Q: What is the target, and where does the binder sit?

A: It is a TIGR01244 family phosphatase from Gammaproteobacteria. The modelled site spans a strand, nearby helices and adjoining loops. All structures and binding effects here are computed and would need confirming by experiment.

Q: The target sequence is: MDIRKLDDTLSVSPQVTPADVEQIAKAGFRTLISNRPEGEGADQPATDELADAARKHGLDWVYMPVAPGNITDADIANFRQFLESAAGPALAFCRTGTRCTKLWAFSNAQRGDIDALLRTAGAAGYDLTDQRERMVGLANTR

The starting binder, a nanobody numbered sequentially along its chain, is: EVQLVESGGGVVQPGGSLRLSCVASRIIVSLNAMAWYRQTPGNQRDWLATISSQGRLKYADSVKGRFTVSRDNAKNTVYLQMNSLRPEDTALYYCRDLSRNYWGQGTLVTVSS

The predicted pose of the binder on its target:
Amino acid sequence: MDIRKLDDTLSVSPQVTPADVEQIAKAGFRTLISNRPEGEGADQPATDELADAARKHGLDWVYMPVAPGNITDADIANFRQFLESAAGPALAFCRTGTRCTKLWAFSNAQRGDIDALLRTAGAAGYDLTDQRERMVGLANTR
Amino acid sequence: EVQLVESGGGVVQPGGSLRLSCVASRIIVSLNAMAWYRQTPGNQRDWLATISSQGRLKYADSVKGRFTVSRDNAKNTVYLQMNSLRPEDTALYYCRDLSRNYWGQGTLVTVSS
Repeated sequence: MDIRKLDDTLSVSPQVTPADVEQIAKAGFRTLISNRPEGEGADQPATDELADAARKHGLDWVYMPVAPGNITDADIANFRQFLESAAGPALAFCRTGTRCTKLWAFSNAQRGDIDALLRTAGAAGYDLTDQRERMVGLANTR
Repeated sequence: EVQLVESGGGVVQPGGSLRLSCVASRIIVSLNAMAWYRQTPGNQRDWLATISSQGRLKYADSVKGRFTVSRDNAKNTVYLQMNSLRPEDTALYYCRDLSRNYWGQGTLVTVSS
């Protein structure tokens, strides 16, 4: 289990297993978010099995799938709005944590310092420097 | 298909109360994070309150202490109890499933003399 903190509200991780969920709850997270579509990989745990484990251990479960290589503006808006309204710290996962980290960076681009967002992602192990132009674009729109 | 149907809106005097209802079909409100939003003409929808699947509550500062979100799992319904209503609370009120971005049609609340 490989939890990587991005800020006070969100941490990210590669794929988690049902066995990891008890430790996630004990670490103080209130929400477990999957950004990974069901059936993406042969060794991927079933979404319902993770949801059941999350609920059993008192975590809110959120399924918010995002296609690899195609994070839309709607995906970003939904993720940002969820984080703004969520009650307590959340852990988001996908296959490697990269999509989750991109969603976080894009969600914060309008209000945040883009260089600081890229440095934070890099410190967590996610090199998002190739996403700078998109983040600038998001910062310049409403 | 998932449907969220809001009701309970109406005209009320300042200081009054209303209870809004959001009846869901094809989702289970106790298994999803559910939220209330409102919108005035020409503006974005503003988040007001969330009830998580585990019953955790969060409120926007503008409504904290005046509004209460709750649910009735047997009726698959989420409620927004609005007390001490003010003219600035006049808006179209929406229920939302936060995880899959499902919205209701909205119910209008008008606070005026």

Binder S52 hydrogen-bonds to target D60, L98 rests against target F82, and N101 hydrogen-bonds to target N78. After S52E/L98I/N101L, how well does it bind?

A: It is predicted to bind far less well than its parent, the best design so far. No reliable pose emerges, though glutamate beside target D60 may cause charge repulsion.

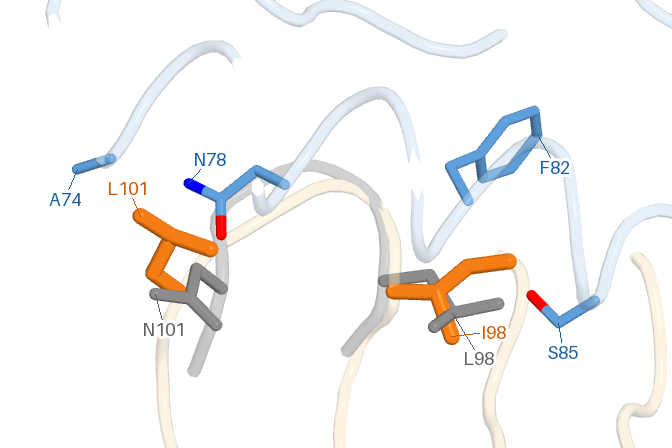
L98I/N101L is overlaid on the parent's pose near target N78 and F82, with old side chains gray, new ones orange and target residues blue. Throughout, dashed lines are the polar contacts of just the one model drawn; only those that persist from model to model count as bonds in the text.

Q: Binder R96 hydrogen-bonds to target N78 and Q81, while T50 grazes target S85 and S99 the strand. Does T50Q/R96Y/S99W make it stick better?

A: No, predicted binding is much worse. The mutant cannot be placed confidently; lost arginine bonds or crowding could be responsible.

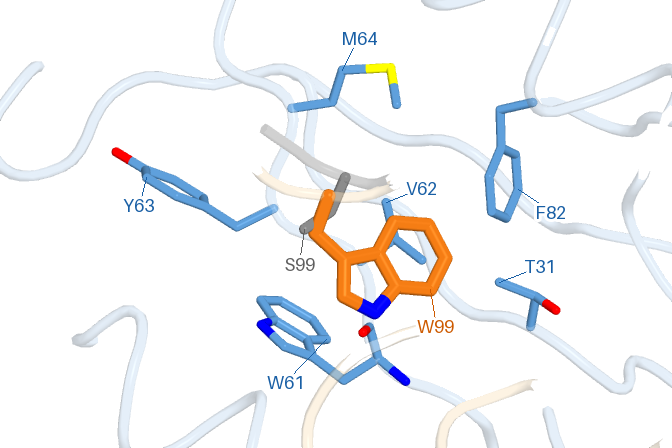
S99W is overlaid on the parent's pose near target V62, Y63 and M64.

Q: Binder Q54 hydrogen-bonds to target L59 and D60, while S99 and R100 skim target Y63. How does Q54W/S99V/R100L stack up against the parent?

A: Far behind in the predictions. Every substitution trades a polar side chain for a hydrophobic one, but without a dependable pose the cause is unclear.

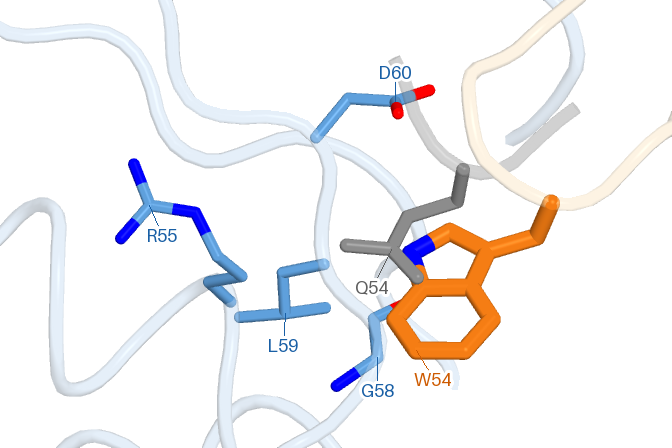
Q54W is shown beside target G58, L59 and D60.

Q: Binder T50 only brushes target S85, as R100 does target Y63 and P65. Is weaker binding predicted for T50I/R100P?

A: Yes, much weaker binding is predicted, with no settled pose. Such light contacts explain little, although proline might distort the binder's CDR3 loop.

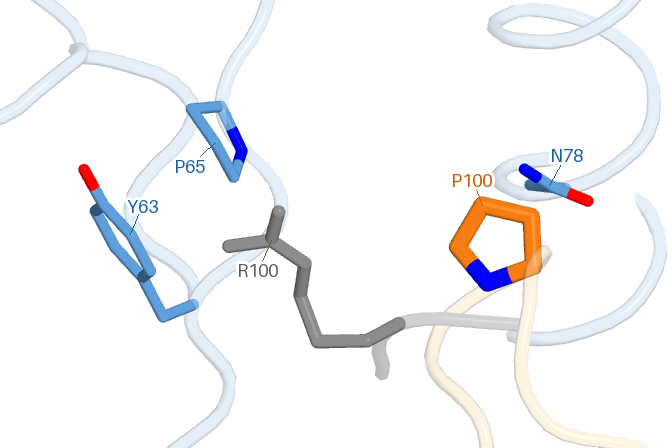
R100P is overlaid on the parent's pose near target Y63 and P65.

Q: Binder R56 forms a salt bridge with target D60 and a hydrogen bond to G58, and lies against R30. Binder Q54 bonds to target L59 and D60. How would Q54E/R56Y change engagement?

A: It greatly strengthens predicted engagement, and this mutant becomes the parent. Binder E54 lies against target G58, and Y56 against target R30. Binder N32, A33 and Y37 gain contacts with target R55, D60 and Q81 respectively, while L31 and S52 lose hold. Removing a positive charge beside target R30 plausibly helps, but neither substitution is tested alone.

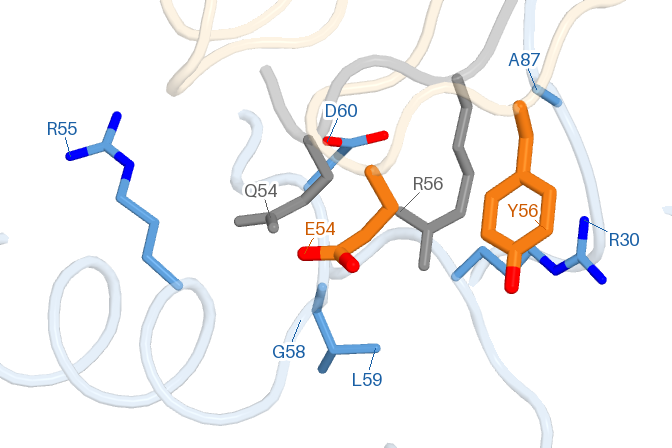
Q54E/R56Y is shown with target R30, G58 and D60.

Q: Binder Y56 now meets target R30, and S99 hydrogen-bonds to target R55 and the backbone of W61 and Y63. Could Y56L/S99G cost some grip?

A: Yes, the predicted grip loosens sharply, leaving the pose uncertain. Glycine removes serine's hydroxyl and adds flexibility, which may undermine pairing with the strand.

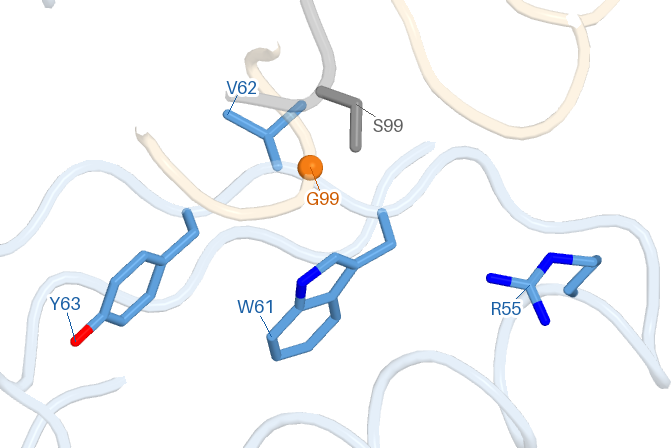
S99G is shown beside target R55, W61 and Y63.

Q: Binder L31 grazes target R55, and N101 hydrogen-bonds to target N78. How well does L31D/N101G bind?

A: Better than before, by prediction, so it becomes the parent. Binder D31 settles against target R55, while G101 has no steady contact. Binder R45 replaces Y37 in bonding to target Q81, and S99 loses its bond to target R55. An acid near that arginine may be favorable, though the glycine could also contribute.

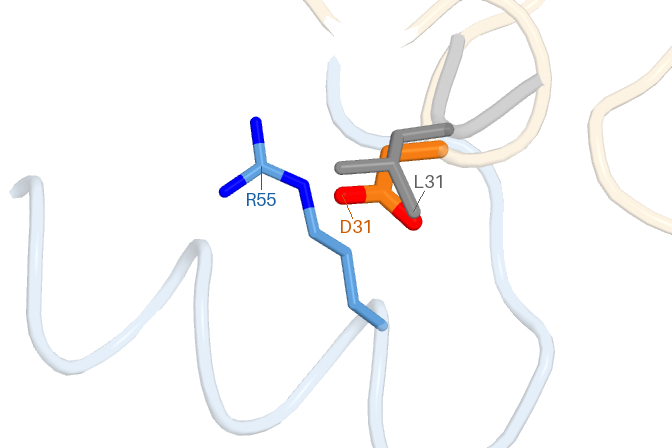
L31D is shown beside target R55.

Q: Binder N32 lightly touches target R55 and D60, and Y56 leans on target R30. Does N32V/Y56E make it stick better?

A: No, computed binding is far worse. Glutamate might seem suited to target R30, and there is no trustworthy pose to explain the loss.

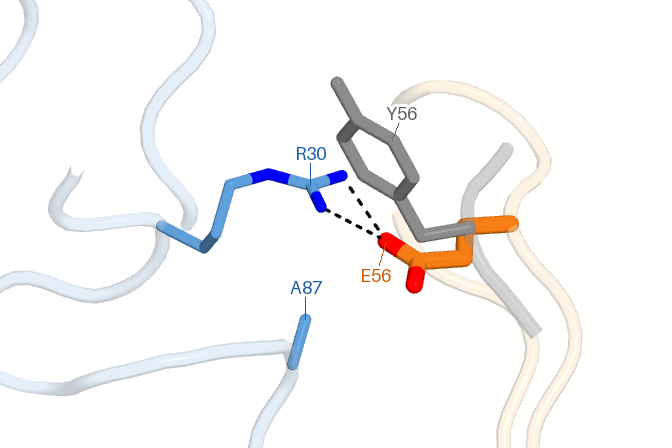
Y56E is shown with target R30 and A87.

Q: Binder D31, E54 and R100 rest against target R55, G58 and Y63 respectively. How does D31E/E54A/R100Y compare with the parent?

A: It is predicted to be ahead, and becomes the new parent. Binder E31 bonds through its backbone to target R55, A54 skims target G58 and D60, and Y100 lies against target W61 and Y63. Broader aromatic contact and less negative charge near target D60 may both help.

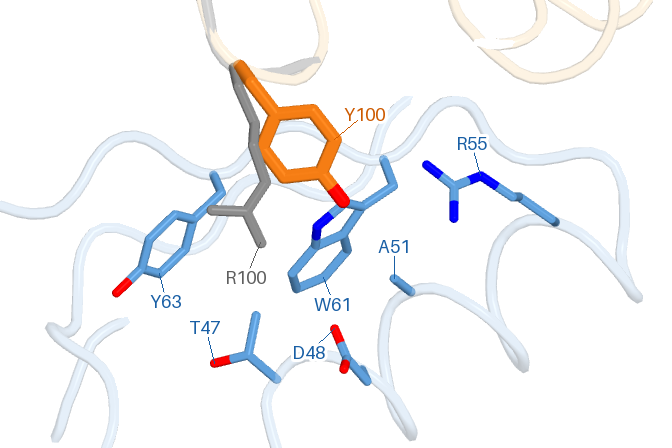
R100Y is shown with target W61 and Y63.

Q: Besides those Y100 contacts, binder Y56 meets target R30 and L98 meets target F82. Is weaker binding expected from Y56N/L98F/Y100P?

A: Yes, far weaker binding is expected. Binder N56 hardly reaches target R30, F98 contacts target M64, Q81 and F82, and both F98 and P100 make backbone bonds to target N78. Binder N32 and A33 lose contacts as S52 and S53 gain others. This rearrangement may not repay the lost tyrosine packing.

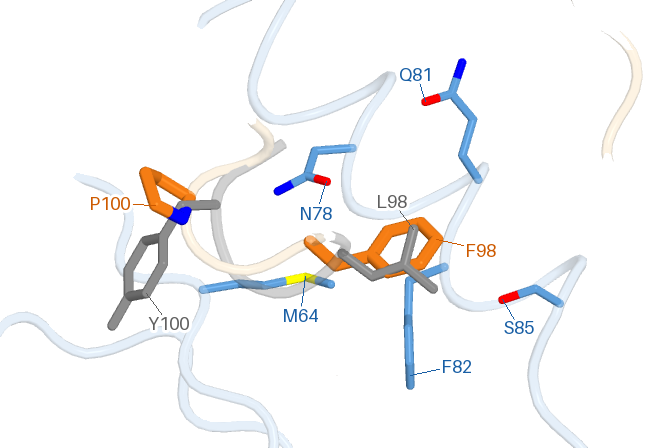
L98F/Y100P is shown near target N78, Q81 and F82, with the parent overlaid on the mutant's pose.

Q: With binder Y56 against target R30 and S99 bonded to the backbone of target W61 and Y63, how would Y56Q/S99D change engagement?

A: It greatly weakens modelled engagement, and no convincing pose remains. A charged aspartate may fit poorly where serine sits against the strand.

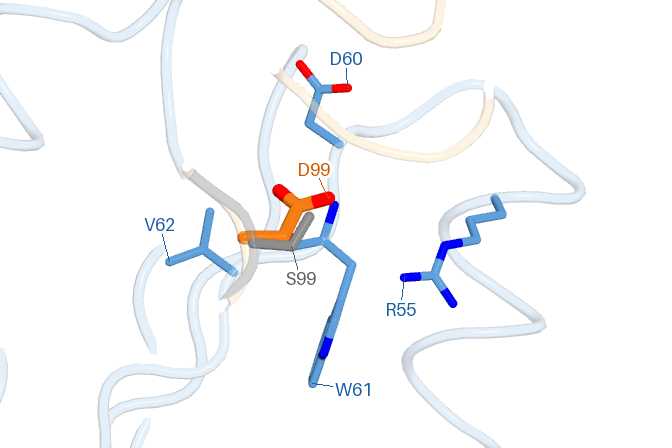
S99D is overlaid on the parent's pose near target R55, D60 and W61.

Q: Binder A33 touches target D60, and R96 bonds to target N78 and Q81. Could A33T/R96K cost some grip?

A: Yes, the computed grip is much looser. Binder T33 and Y100 gain hydrogen bonds to target D60 and W61, but K96 holds only target N78, and L98 leaves target F82. Lysine may be unable to bridge as arginine's branched tip does.

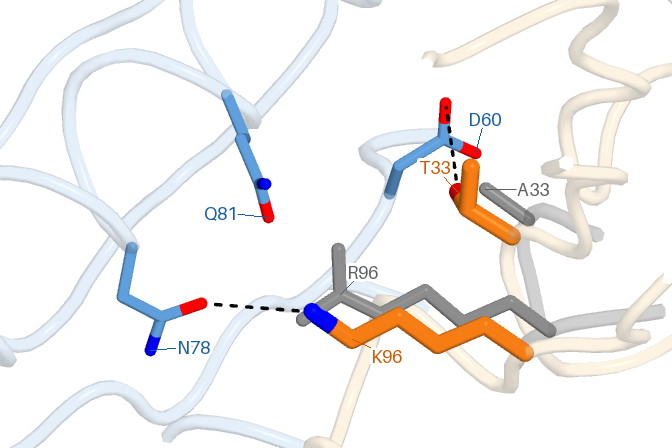
A33T/R96K is shown with target D60, N78 and Q81.

Q: Binder S53 hydrogen-bonds to target D60 through backbone and side chain, and R96 bridges target N78 and Q81. After S53P/R96Q, how well does it bind?

A: Less well, the predictions say. Binder P53 only grazes target D60, which S52 picks up, and Q96 has no stable contact. Proline lacks both the backbone NH and the hydroxyl, and glutamine may be too short.

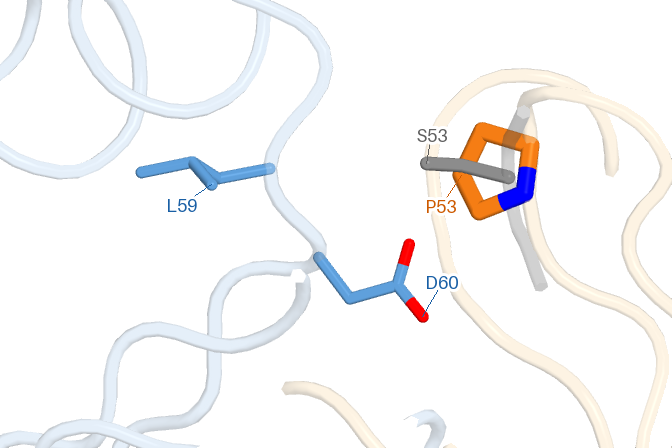
S53P is shown beside target L59 and D60.

Q: Starting again from binder S53 on target D60 and Y56 on target R30, does S53A/Y56Q make it stick better?

A: No, predicted binding stays roughly level, and the parent is kept. Binder A53 retains the backbone bond to target D60, and Q56 hydrogen-bonds to target R30. The serine hydroxyl seems dispensable here, and tolerance of Q56 points to S99D as the likelier problem in Y56Q/S99D.

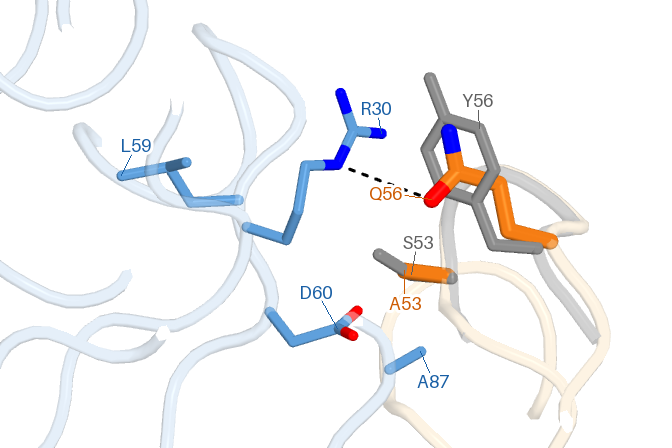
S53A/Y56Q is shown with target R30 and D60.

Q: Binder E31 bonds to target R55, while Y56 and L98 lie against target R30 and F82. How does E31L/Y56D/L98I stack up?

A: Far behind the parent on predicted binding. Binder L31 keeps the backbone bond and I98 still meets target F82, but D56 has no steady partner and K58 loses its bond to target E84. Weakened contact along that edge may explain the drop.

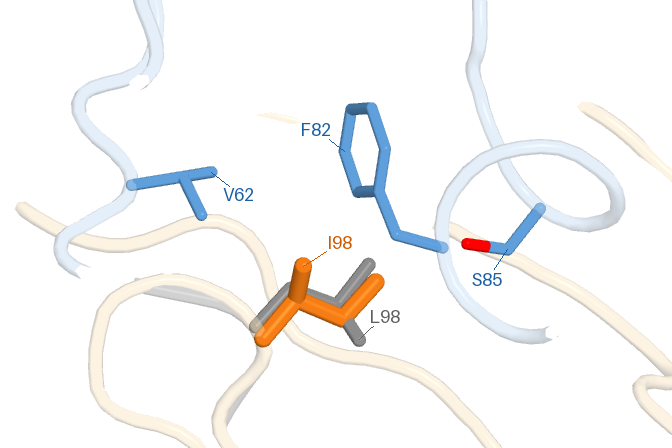
L98I is shown with target V62, F82 and S85.

Q: Binder T50 and K58 hydrogen-bond to the target backbone from E84 to A86, and S52 brushes target D60 and A87. Would weaker binding be expected from T50V/S52Y/K58R?

A: Yes, much weaker binding is predicted, without a reliable pose. Valine lacks threonine's hydroxyl, and tyrosine may crowd the interface.

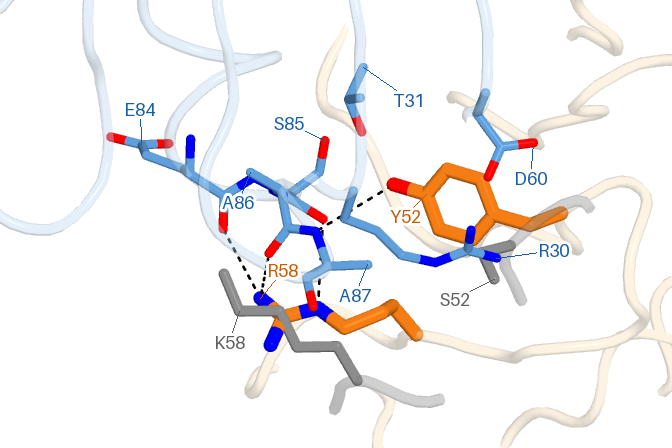
S52Y/K58R is shown near target D60, E84, A86 and A87.

Q: Binder T50 bonds to the backbone of target S85, and L98 rests on target F82. How would T50S/L98F change engagement?

A: It is predicted to weaken engagement greatly. Binder S50 keeps the bond and F98 contacts target F82 and S85, but Y100 loses target W61. The larger ring may shift CDR3, though these contacts hardly explain so large a loss.

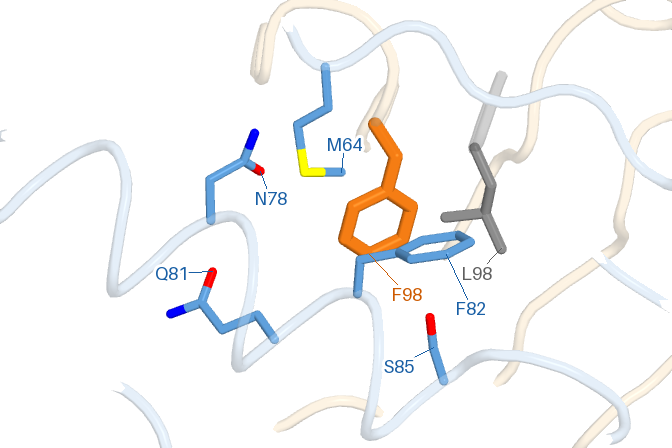
L98F is shown with target F82 and S85.

Q: Which design comes out best overall?

A: The one carrying L31E/Q54A/R56Y/R100Y/N101G relative to the start. It has a confidently modelled interface and far better predicted binding.

Its sequence is: EVQLVESGGGVVQPGGSLRLSCVASRIIVSENAMAWYRQTPGNQRDWLATISSAGYLKYADSVKGRFTVSRDNAKNTVYLQMNSLRPEDTALYYCRDLSYGYWGQGTLVTVSS

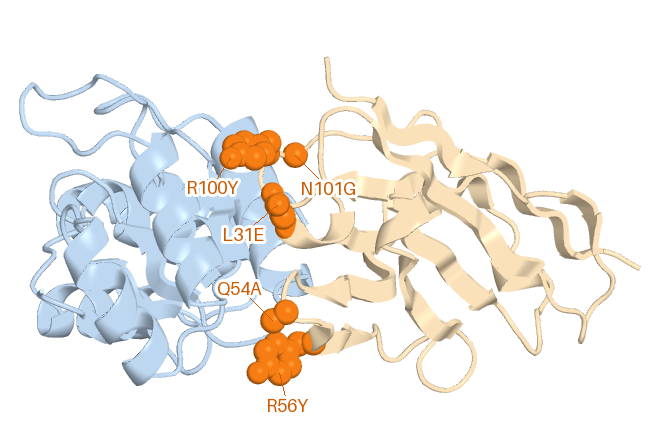
The whole final complex shows the target in pale blue, the binder in pale orange and the substituted side chains as orange spheres.

Q: What does this target want from a binder?

A: Along the target strand, the predictions favor serine at binder 99 for backbone pairing, tyrosine at 100 against target W61 and Y63, and a small residue at 53 whose backbone can bond to target D60. They favor neutral tyrosine or glutamine at binder 56 beside target R30 and, more tentatively, an acid at 31 near target R55.

Across target N78 to A87, they favor keeping binder R96, T50 and K58 for hydrogen bonds, with L98 and W47 for packing. They disfavor mutants with proline at binder 53 or 100, acids at 56, larger residues at 52, or replacements at 50, 96, 98 or 99. Because substitutions always come in groups, each single-position preference remains an inference.